# Design review: an antibody Fv against an anti-sigma factor antagonist

Target, an anti-sigma factor antagonist (residues unprefixed): MPEEVQKVLTFEIERDGNTAVVKCQGRLVAGTTEEFQRKVKLLLPETKVVVVDLAELAYVDSTGLGTLVRLYASARQQGCEFKLLHLGKQLRNVLKMTNLLSVFGETEDHGINIA

Starting Fv (heavy and light residues prefixed H: and L:, numbered sequentially along each chain): VH: QVQLVQSGAEVKKPGASVKVSCKASGYTFRSYAISWVRQAPGQGLEWMGVIYSNGSTKYAQKLQGRVTMTTDTSTSTAYMELRSLRSDDTAVYYCARADLLGMDVWGQGTTVTVSS VL: DIQMTQSPSSLSASVGDRVTITCRASEDTTEQLSWYQQKPGKAPKLLIYAADFLETGVPSRFSGSGSGTDFTLTISSLQPEDFATYYCQQLFGSMTFGQGTKLEIK

Structure prediction before any mutation:
């Protein structure tokens, strides 16, 4: 667990009509962000709402934060709503300190309704 | 049609206050923040502050203590009040709809002139 | 507050030229960087958001690039209507602007 999880990001995509939920586990950092961004971007044209479930995300660095910003921008261009759910205490504090919480915000904390 | 319409030009004396309004239409008001930006004659853009839909605010350090930003959600209107005016507060004041991606819709600007 | 430094402060160019304007932030902006065009007497117009995303209705000759602290706005072939003042803005913390770059006809 420690070494593998520290270097790996895994995610599952669950689709239900116009909604996709991306459940993440591990680390969203330089070296893991490229595949995540690529796969999530492929969802945007065919989905009205993409929800990223961060309950199991252990860590995010500045590259990871930038990736979330870029995905939000990509979603805006595609007319797709982009949401984050289950922000852990650590990640919520990071987003608050960087002003990103005011944008991603207190999205529907009931993302379970979607998935 | 998304629009921000601001109140009219103001002429003030030093020491006075000014309150500029910004009425929004064509979108869900509480889904976006409102940011205020001013521009002195011949100068660049100066960010003044932002008010988020939950009522929280962030102000430029230079203006802390002199500026108050508020909203009235029942009328979809944002307000910016600048107190203790000085001659170097002479500027065009803009409101803009804002999020993390930038300020995509701007008001027409309100000229505030501070002179003796 | 994050300091934003644009370069150059002004430049002269001819129609058809490739123009590059740079913007440096004092701290990492997490890609929360936008570019604006402003013509005299008008409100600014958003051109680029999130460093390199083109706003709807903006001509494709405009492009953005960069990450972290160093960003570039490029106009690939300058048109007569592109003579204006350009501003970068970071939105990571306080939403500060660069000082502007005035683009003038040569």
């Amino acid at each position: 667990m420690p070494e593998e999880v520290q270097k790996v990001l895994t995610f599952e995509i669950e689709r239900d009509g116009n909604t996709a939920v991306v459940k993440c586990q591990g680390r969203l950092v330089a070296g893991t962000t490229e595949e995540f961004q690529r796969k999530v971007k492929l969802l945007l044209p065919e989905t009205k709402v993409v929800v990223v479930d961060l309950a199991e995300l252990a860590y995010v660095d500045s590259t990871g934060l930038g990736t979330l910003v870029r995905l939000y921008a990509s979603a805006r261009q595609q007319g797709c709503e982009f949401k984050l759910l289950h922000l852990g205490k650590q990640l919520r504090n990071v987003l608050k300190m960087t002003n990103l919480l005011s944008v991603f915000g207190e999205t529907e904390d009931h993302g379970i309704n979607i998935a | 049609q998304v629009q921000l319409v601001q109140s009219g030009a103001e002429v003030k004396k030093p020491g006075a206050s000014v309150k500029v309004s910004c009425k929004a239409s064509g979108y869900t008001f509480r889904s976006y923040a409102i940011s205020w930006v001013r521009q002195a004659p011949g100068q660049g853009l100066e960010w003044m502050g932002v008010i988020y839909s939950n009522g929280s605010t962030k102000y430029a350090q230079k203006l802390q203590g002199r500026v108050t930003m508020t909203t009235d959600t029942s009328t979809s209107t944002a307000y910016m009040e600048l107190r203790s005016l000085r001659s170097d507060d002479t500027a065009v004041y803009y409101c803009a709809r804002a999020d993390l991606l930038g300020m995509d819709v701007w008001g027409q600007g309100t000229t505030v002139t501070v002179s003796s | 507050d994050i300091q934003m430094t644009q370069s150059p402060s002004s430049l002269s160019a001819s129609v058809g030229d490739r123009v590059t304007i740079t913007c440096r932030a004092s701290e990492d902006t997490t890609e929360q960087l936008s570019w604006y065009q402003q013509k005299p007497g008008k409100a600014p117009k958003l051109l680029i958001y999130a460093a390199d995303f083109l706003e709807t209705g903006v001509p494709s000759r405009f492009s953005g690039s960069g990450s972290g602290t160093d960003f570039t706005l490029t106009i690939s072939s300058l048109q007569p209507e592109d003579f204006a003042t350009y501003y970068c803005q970071q939105l990571f913390g306080s939403m500060t602007f660069g000082q502007g770059t005035k683009l003038e006809i040569k």

Every structure and every effect on binding described here was computed rather than measured.

## H:K58->N + L:G93->N

The H:K58->N + L:G93->N design was compared with the starting Fv, and its predicted binding was judged equivalent. H:K58 in CDR-H2 and the backbone of L:G93 in CDR-L3 had hydrogen-bonded to target N99, which both asparagines only grazed. Hydrogen bonds to Q77 also disappeared, perhaps offset by H:Y52 settling against V103. The starting Fv remained the running best.

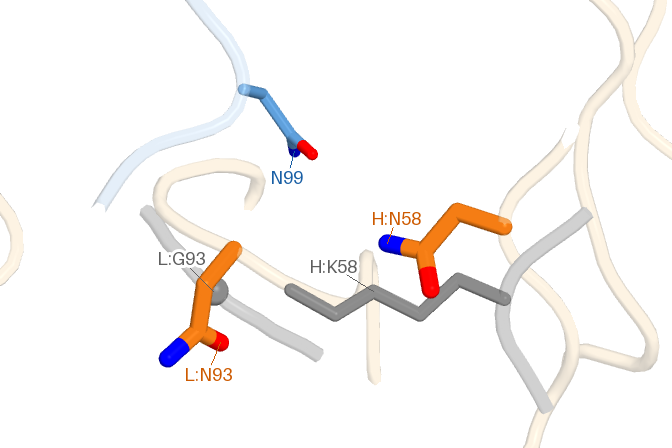
H:K58->N + L:G93->N beside N99, with old side chains gray, new ones orange and target residues blue. Here and below, any dashes link polar atoms that lie close in one sampled model; the discussion ignores those that don't recur across predictions.

## H:L101->A + L:L91->I

H:L101->A + L:L91->I appeared severely detrimental to predicted binding and was dropped. H:L101 in CDR-H3 had rested on Y72, A73 and R76 of a target helix, while L:L91 in CDR-L3 only brushed N99. No reliable pose emerged. Losing the leucine's nonpolar bulk on the helix was a plausible cause, though the replacements were not separated.

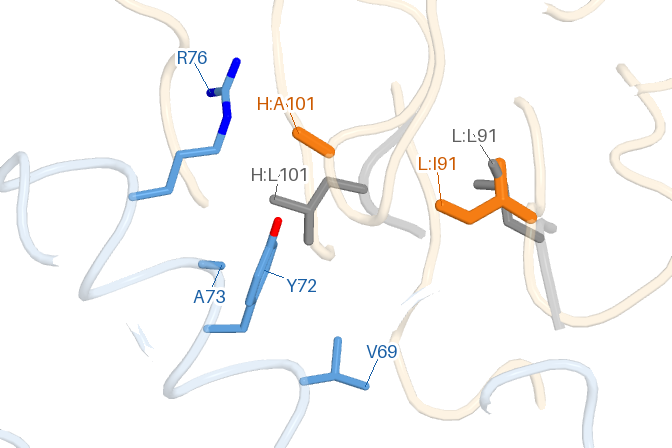
H:L101->A + L:L91->I with target V69, Y72, A73 and R76.

## L:T30->A + L:G93->I

L:T30->A + L:G93->I was likely beneficial for binding and became the running best. In CDR-L1, threonine's packing on L65 gave way to light alanine contacts, and isoleucine traded glycine's hydrogen bond for glancing contact with M97 and N99. The benefit may have come through other residues: L:F92 gained packing on L65 and a backbone-to-backbone hydrogen bond with N99, and H:K58 bonded to the T98 backbone.

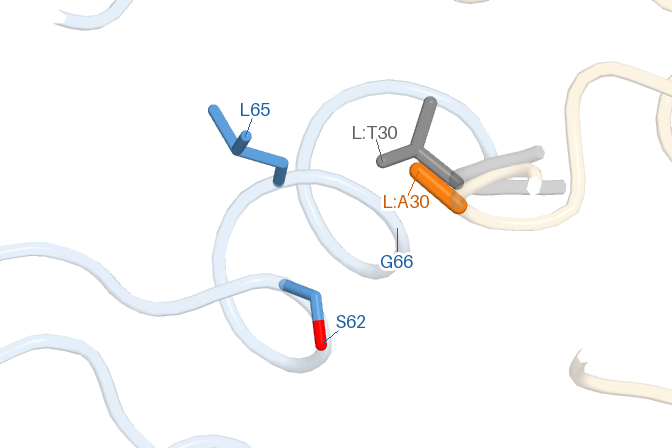
L:T30->A with target S62, L65 and G66.

## L:F53->D + L:I93->F

L:F53->D + L:I93->F was predicted to make the Fv a far looser binder and was discarded. L:F53 in CDR-L2 had lain across R70, A73, S74 and Q77, whereas L:I93 had made little contact. The complex could not be modelled with confidence. Aspartate probably could not replace the ring's broad surface, even near an arginine, but the bulkier L:F93 may also have contributed.

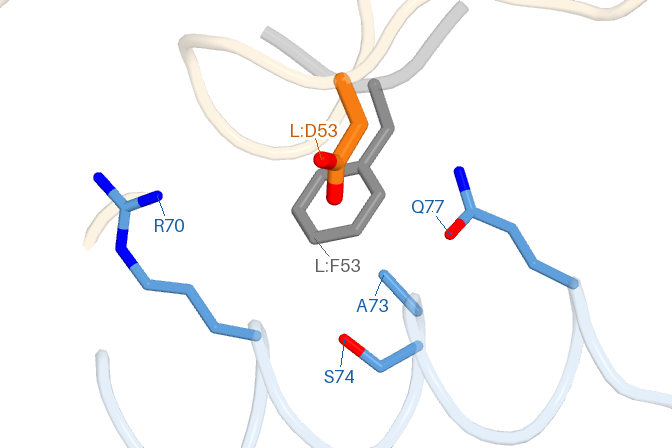
L:F53->D with target R70, A73, S74 and Q77.

## H:Y52->R + H:L100->Y

The H:Y52->R + H:L100->Y design was expected to bind about as strongly as the running best, which stood. In CDR-H2, arginine exchanged tyrosine's contacts with N99 and S102 for a salt bridge to E106. In CDR-H3, H:L100 had sat among target V69, Y72, L100, V103 and F104, but tyrosine lay against N99, S102 and V103. H:D104 lost its salt bridge to R76, so gains and losses may have cancelled.

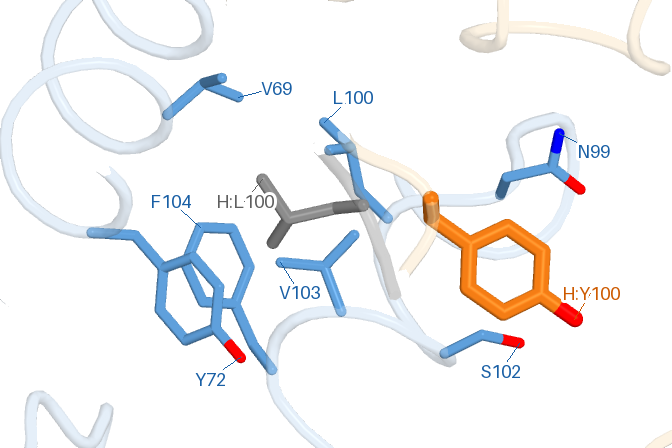
H:L100->Y with target V69, Y72, N99, L100, S102, V103 and F104.

## L:A30->L + L:A50->Y

For L:A30->L + L:A50->Y, predicted binding was much lower, and neither replacement was kept. Leucine pressed on L65 and G66, which alanine had only skimmed. In CDR-L2, L:A50 had bonded to R70 through its backbone; tyrosine instead bonded to the G66 backbone and covered V69, R70 and A73. Hydrogen bonds to S62 and Q77 vanished, suggesting that the added bulk displaced the light chain along the helix.

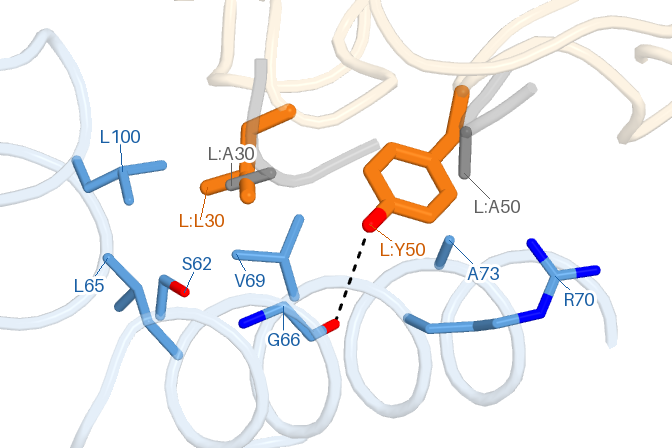
L:A30->L + L:A50->Y with target S62, L65, G66, V69, R70 and A73.

## L:E31->A + L:Q32->M

The L:E31->A + L:Q32->M design was judged better in predicted binding and became the running best. L:E31 in CDR-L1, originally salt-bridged to R70, had by now only been grazing G66 and V69; alanine packed on R70. Methionine kept glutamine's contacts with V69 and target L100, and L:D28 gained packing on S62. Shedding an unpaired charge or covering a hydrophobic patch with a nonpolar side chain could each have helped.

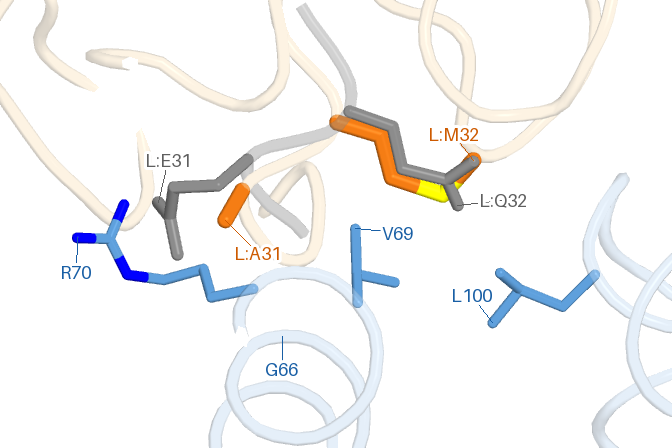
L:E31->A + L:Q32->M with target G66, V69, R70 and L100.

## H:D99->S + H:L100->Q

H:D99->S + H:L100->Q appeared inconsequential for predicted binding and was not adopted. Serine gave up the salt bridge from H:D99 in CDR-H3 to R76. Glutamine retained only V103 from leucine's hydrophobic partners, although L:F92 picked up target L100. The contacts did not explain why these losses cost so little.

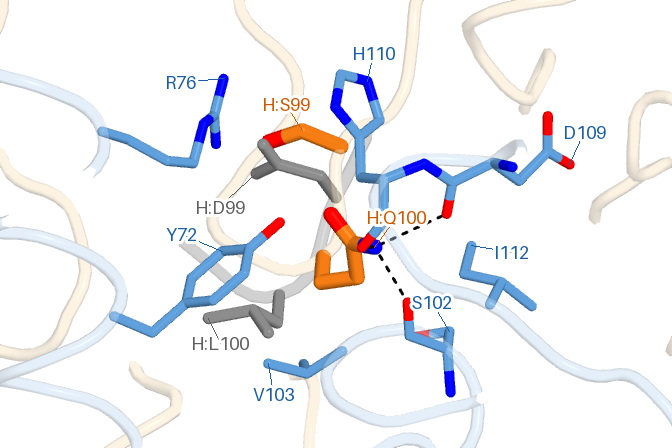
H:D99->S + H:L100->Q with target Y72, R76, S102 and V103.

## L:A31->V + L:F53->W

L:A31->V + L:F53->W was likely detrimental to binding relative to the running best and was set aside. Valine added G66 and V69 to alanine's contact with R70. Tryptophan kept A73, S74 and Q77 but lost R70, as did the L:A50 backbone. One or both larger side chains may have disturbed the fit around that arginine.

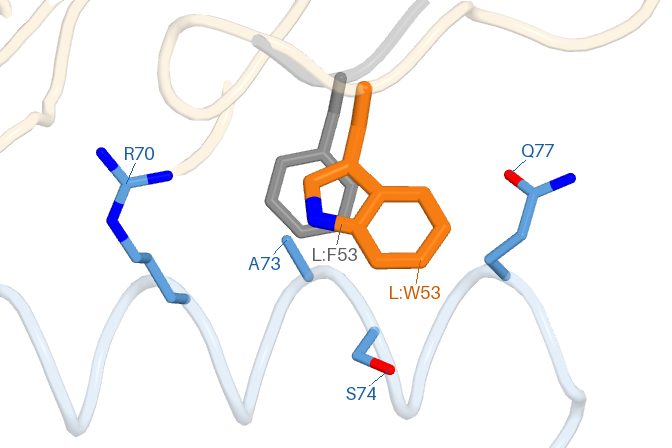
L:F53->W with target R70, A73, S74 and Q77.

## H:L101->Q

H:L101->Q was predicted to make the Fv a looser binder, so leucine stayed. Leucine had packed on Y72, A73 and R76, while the similarly sized but polar glutamine made only faint contact with them. Together with the earlier alanine design, this suggested that the site needed a substantial nonpolar side chain.

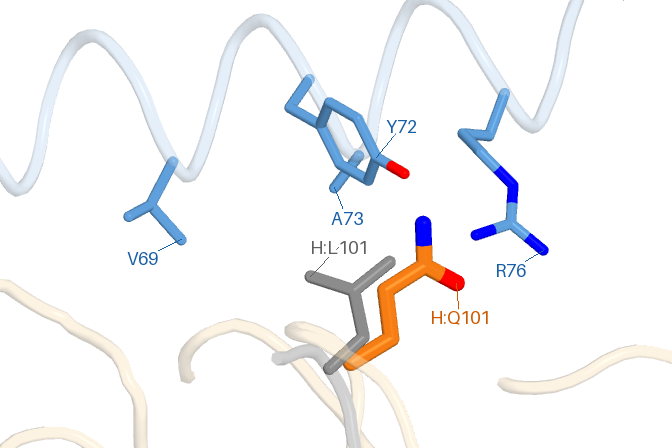
H:L101->Q with target V69, Y72, A73 and R76.

## L:L91->Q

The L:L91->Q design was expected to bind about as strongly as the running best and was not retained. L:L91 had reached N99 through a backbone hydrogen bond, and glutamine made no consistent target contact. Neither that bond nor the leucine side chain seemed essential.

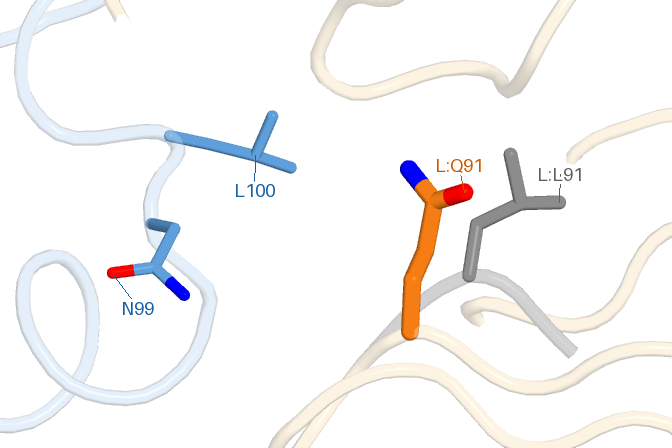
L:L91->Q with target N99 and L100.

## L:M95->L

For L:M95->L, predicted binding was steady, and methionine stayed. Both side chains at this CDR-L3 position merely brushed N99, so the conservative swap probably had little to alter. Elsewhere, H:L100 regained V69, while H:R97 came near the like-charged R76.

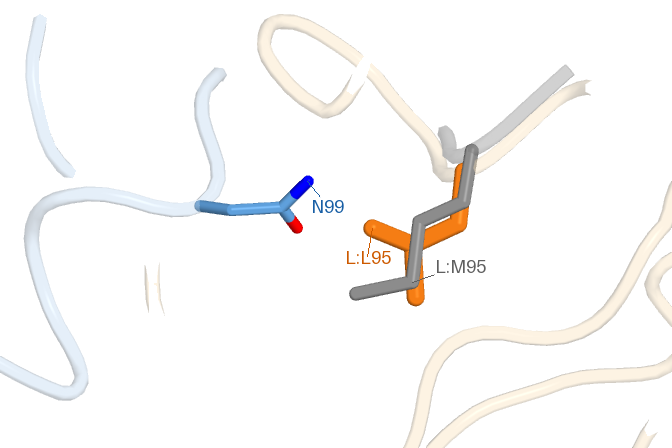
L:M95->L beside target N99.

## H:L100->N + L:Y49->S

The H:L100->N + L:Y49->S design was judged worse in predicted binding and was dropped. Asparagine hydrogen-bonded to S102 and the N99 backbone but kept only V103 of leucine's partners. The framework residue L:Y49 had packed on A73 and bonded to Q77; serine made no lasting contact. L:A31 and L:F53 also slipped off R70. Since polar glutamine had been tolerated at H:100, losing the tyrosine was the likelier cause, though this was not isolated.

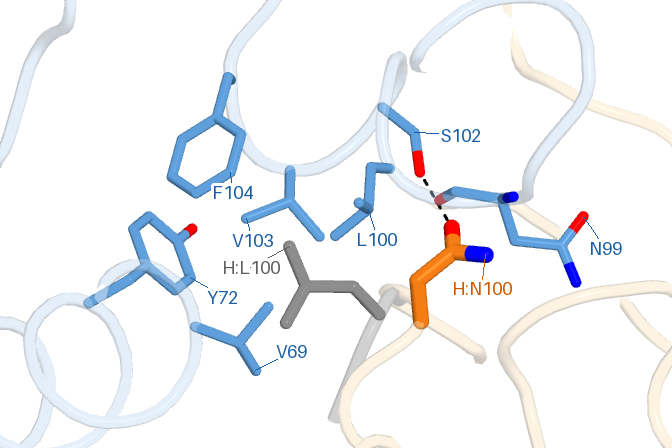
H:L100->N with target V69, Y72, N99, L100, S102, V103 and F104.

## H:D99->T + H:L100->I

H:D99->T + H:L100->I appeared neutral for predicted binding, leaving the running best unchanged. Threonine lost the R76 salt bridge without finding another partner. Isoleucine held Y72, V103 and target L100, adding V69 and N99 in place of F104. As with serine, the H:D99 salt bridge seemed dispensable.

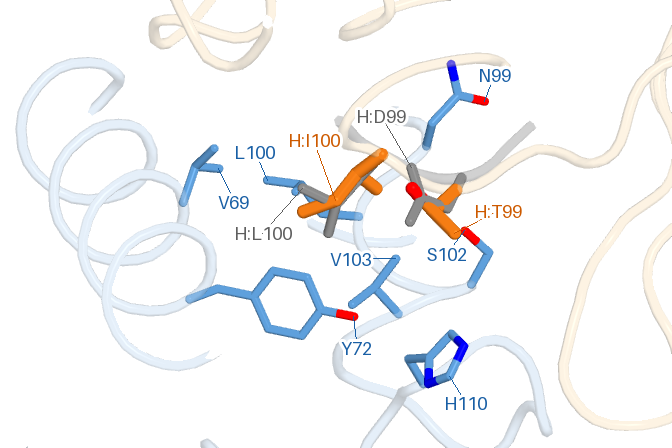
H:D99->T + H:L100->I with target V69, Y72, N99, L100 and V103.

## H:Y52->N

H:Y52->N was likely beneficial for binding and became the running best. Tyrosine had bonded to N99 and packed on S102, whereas asparagine only skimmed V103, F104 and G105. H:V50 and H:K58 took over V103 from H:L100, and H:D99 gained a hydrogen bond to Y72. The shorter side chain may have let the heavy chain reseat, which would fit the absence of a gain in the design with the long arginine.

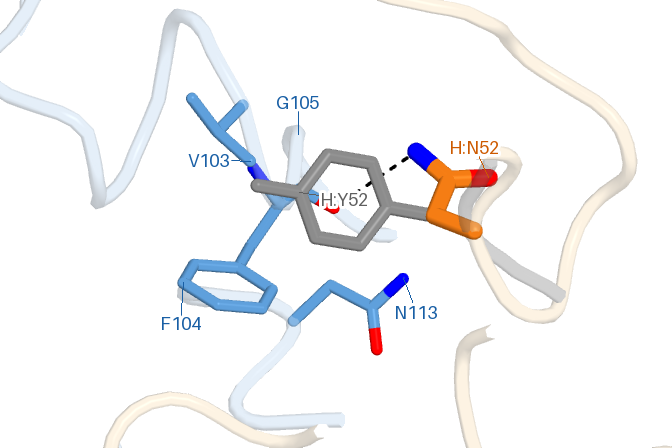
H:Y52->N, with the old binder laid onto the new pose, near target V103, F104, G105 and N113.

## The resulting Fv

The best design overall carried H:Y52->N + L:T30->A + L:E31->A + L:Q32->M + L:G93->I. It had a confidently modelled interface and was predicted to bind far better than the starting Fv.

Final sequence: VH: QVQLVQSGAEVKKPGASVKVSCKASGYTFRSYAISWVRQAPGQGLEWMGVINSNGSTKYAQKLQGRVTMTTDTSTSTAYMELRSLRSDDTAVYYCARADLLGMDVWGQGTTVTVSS VL: DIQMTQSPSSLSASVGDRVTITCRASEDTAAMLSWYQQKPGKAPKLLIYAADFLETGVPSRFSGSGSGTDFTLTISSLQPEDFATYYCQQLFISMTFGQGTKLEIK

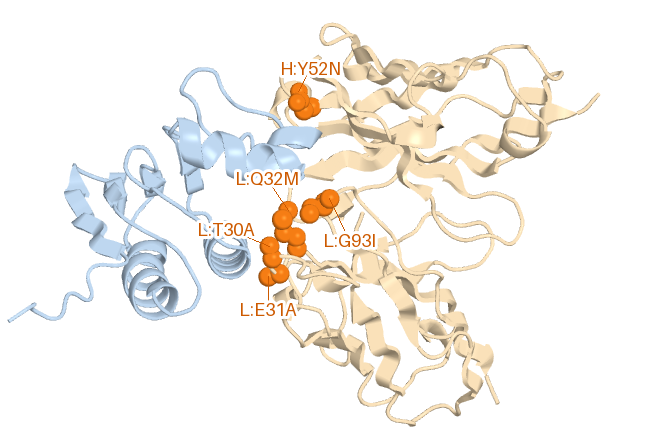
The whole final complex, with the target pale blue, the binder pale orange and side chains that differ from the start as orange spheres.

## What the target wanted

The predictions favored nonpolar and aromatic cover along the target helix from S62 to Q77. Leucine at H:101, against Y72, A73 and R76, had the most direct support. Phenylalanine at L:53 and tyrosine at L:49 also seemed important, although they were changed only in pairs. Around them, L:D52 formed a salt bridge with R70, and H:D99 and H:D104 did so with R76, though the R76 bridges appeared expendable.

At the neighboring patch, the favored arrangement put methionine at L:32 on V69 and target L100, and phenylalanine at L:92 on L65, T98 and target L100, with the CDR-L3 backbone bonding to N99. A short asparagine was preferred at H:52, near V103 and F104. H:100, whose leucine finally lay on F104 and I114, tolerated varied side chains.

The predictions argued against polar or very small residues at H:101 and, less directly, against removing the rings at L:49 and L:53. They also disfavored extra bulk facing the helix: designs that enlarged the alanines at L:30, L:31 or L:50 fared worse even when those positions gained contacts.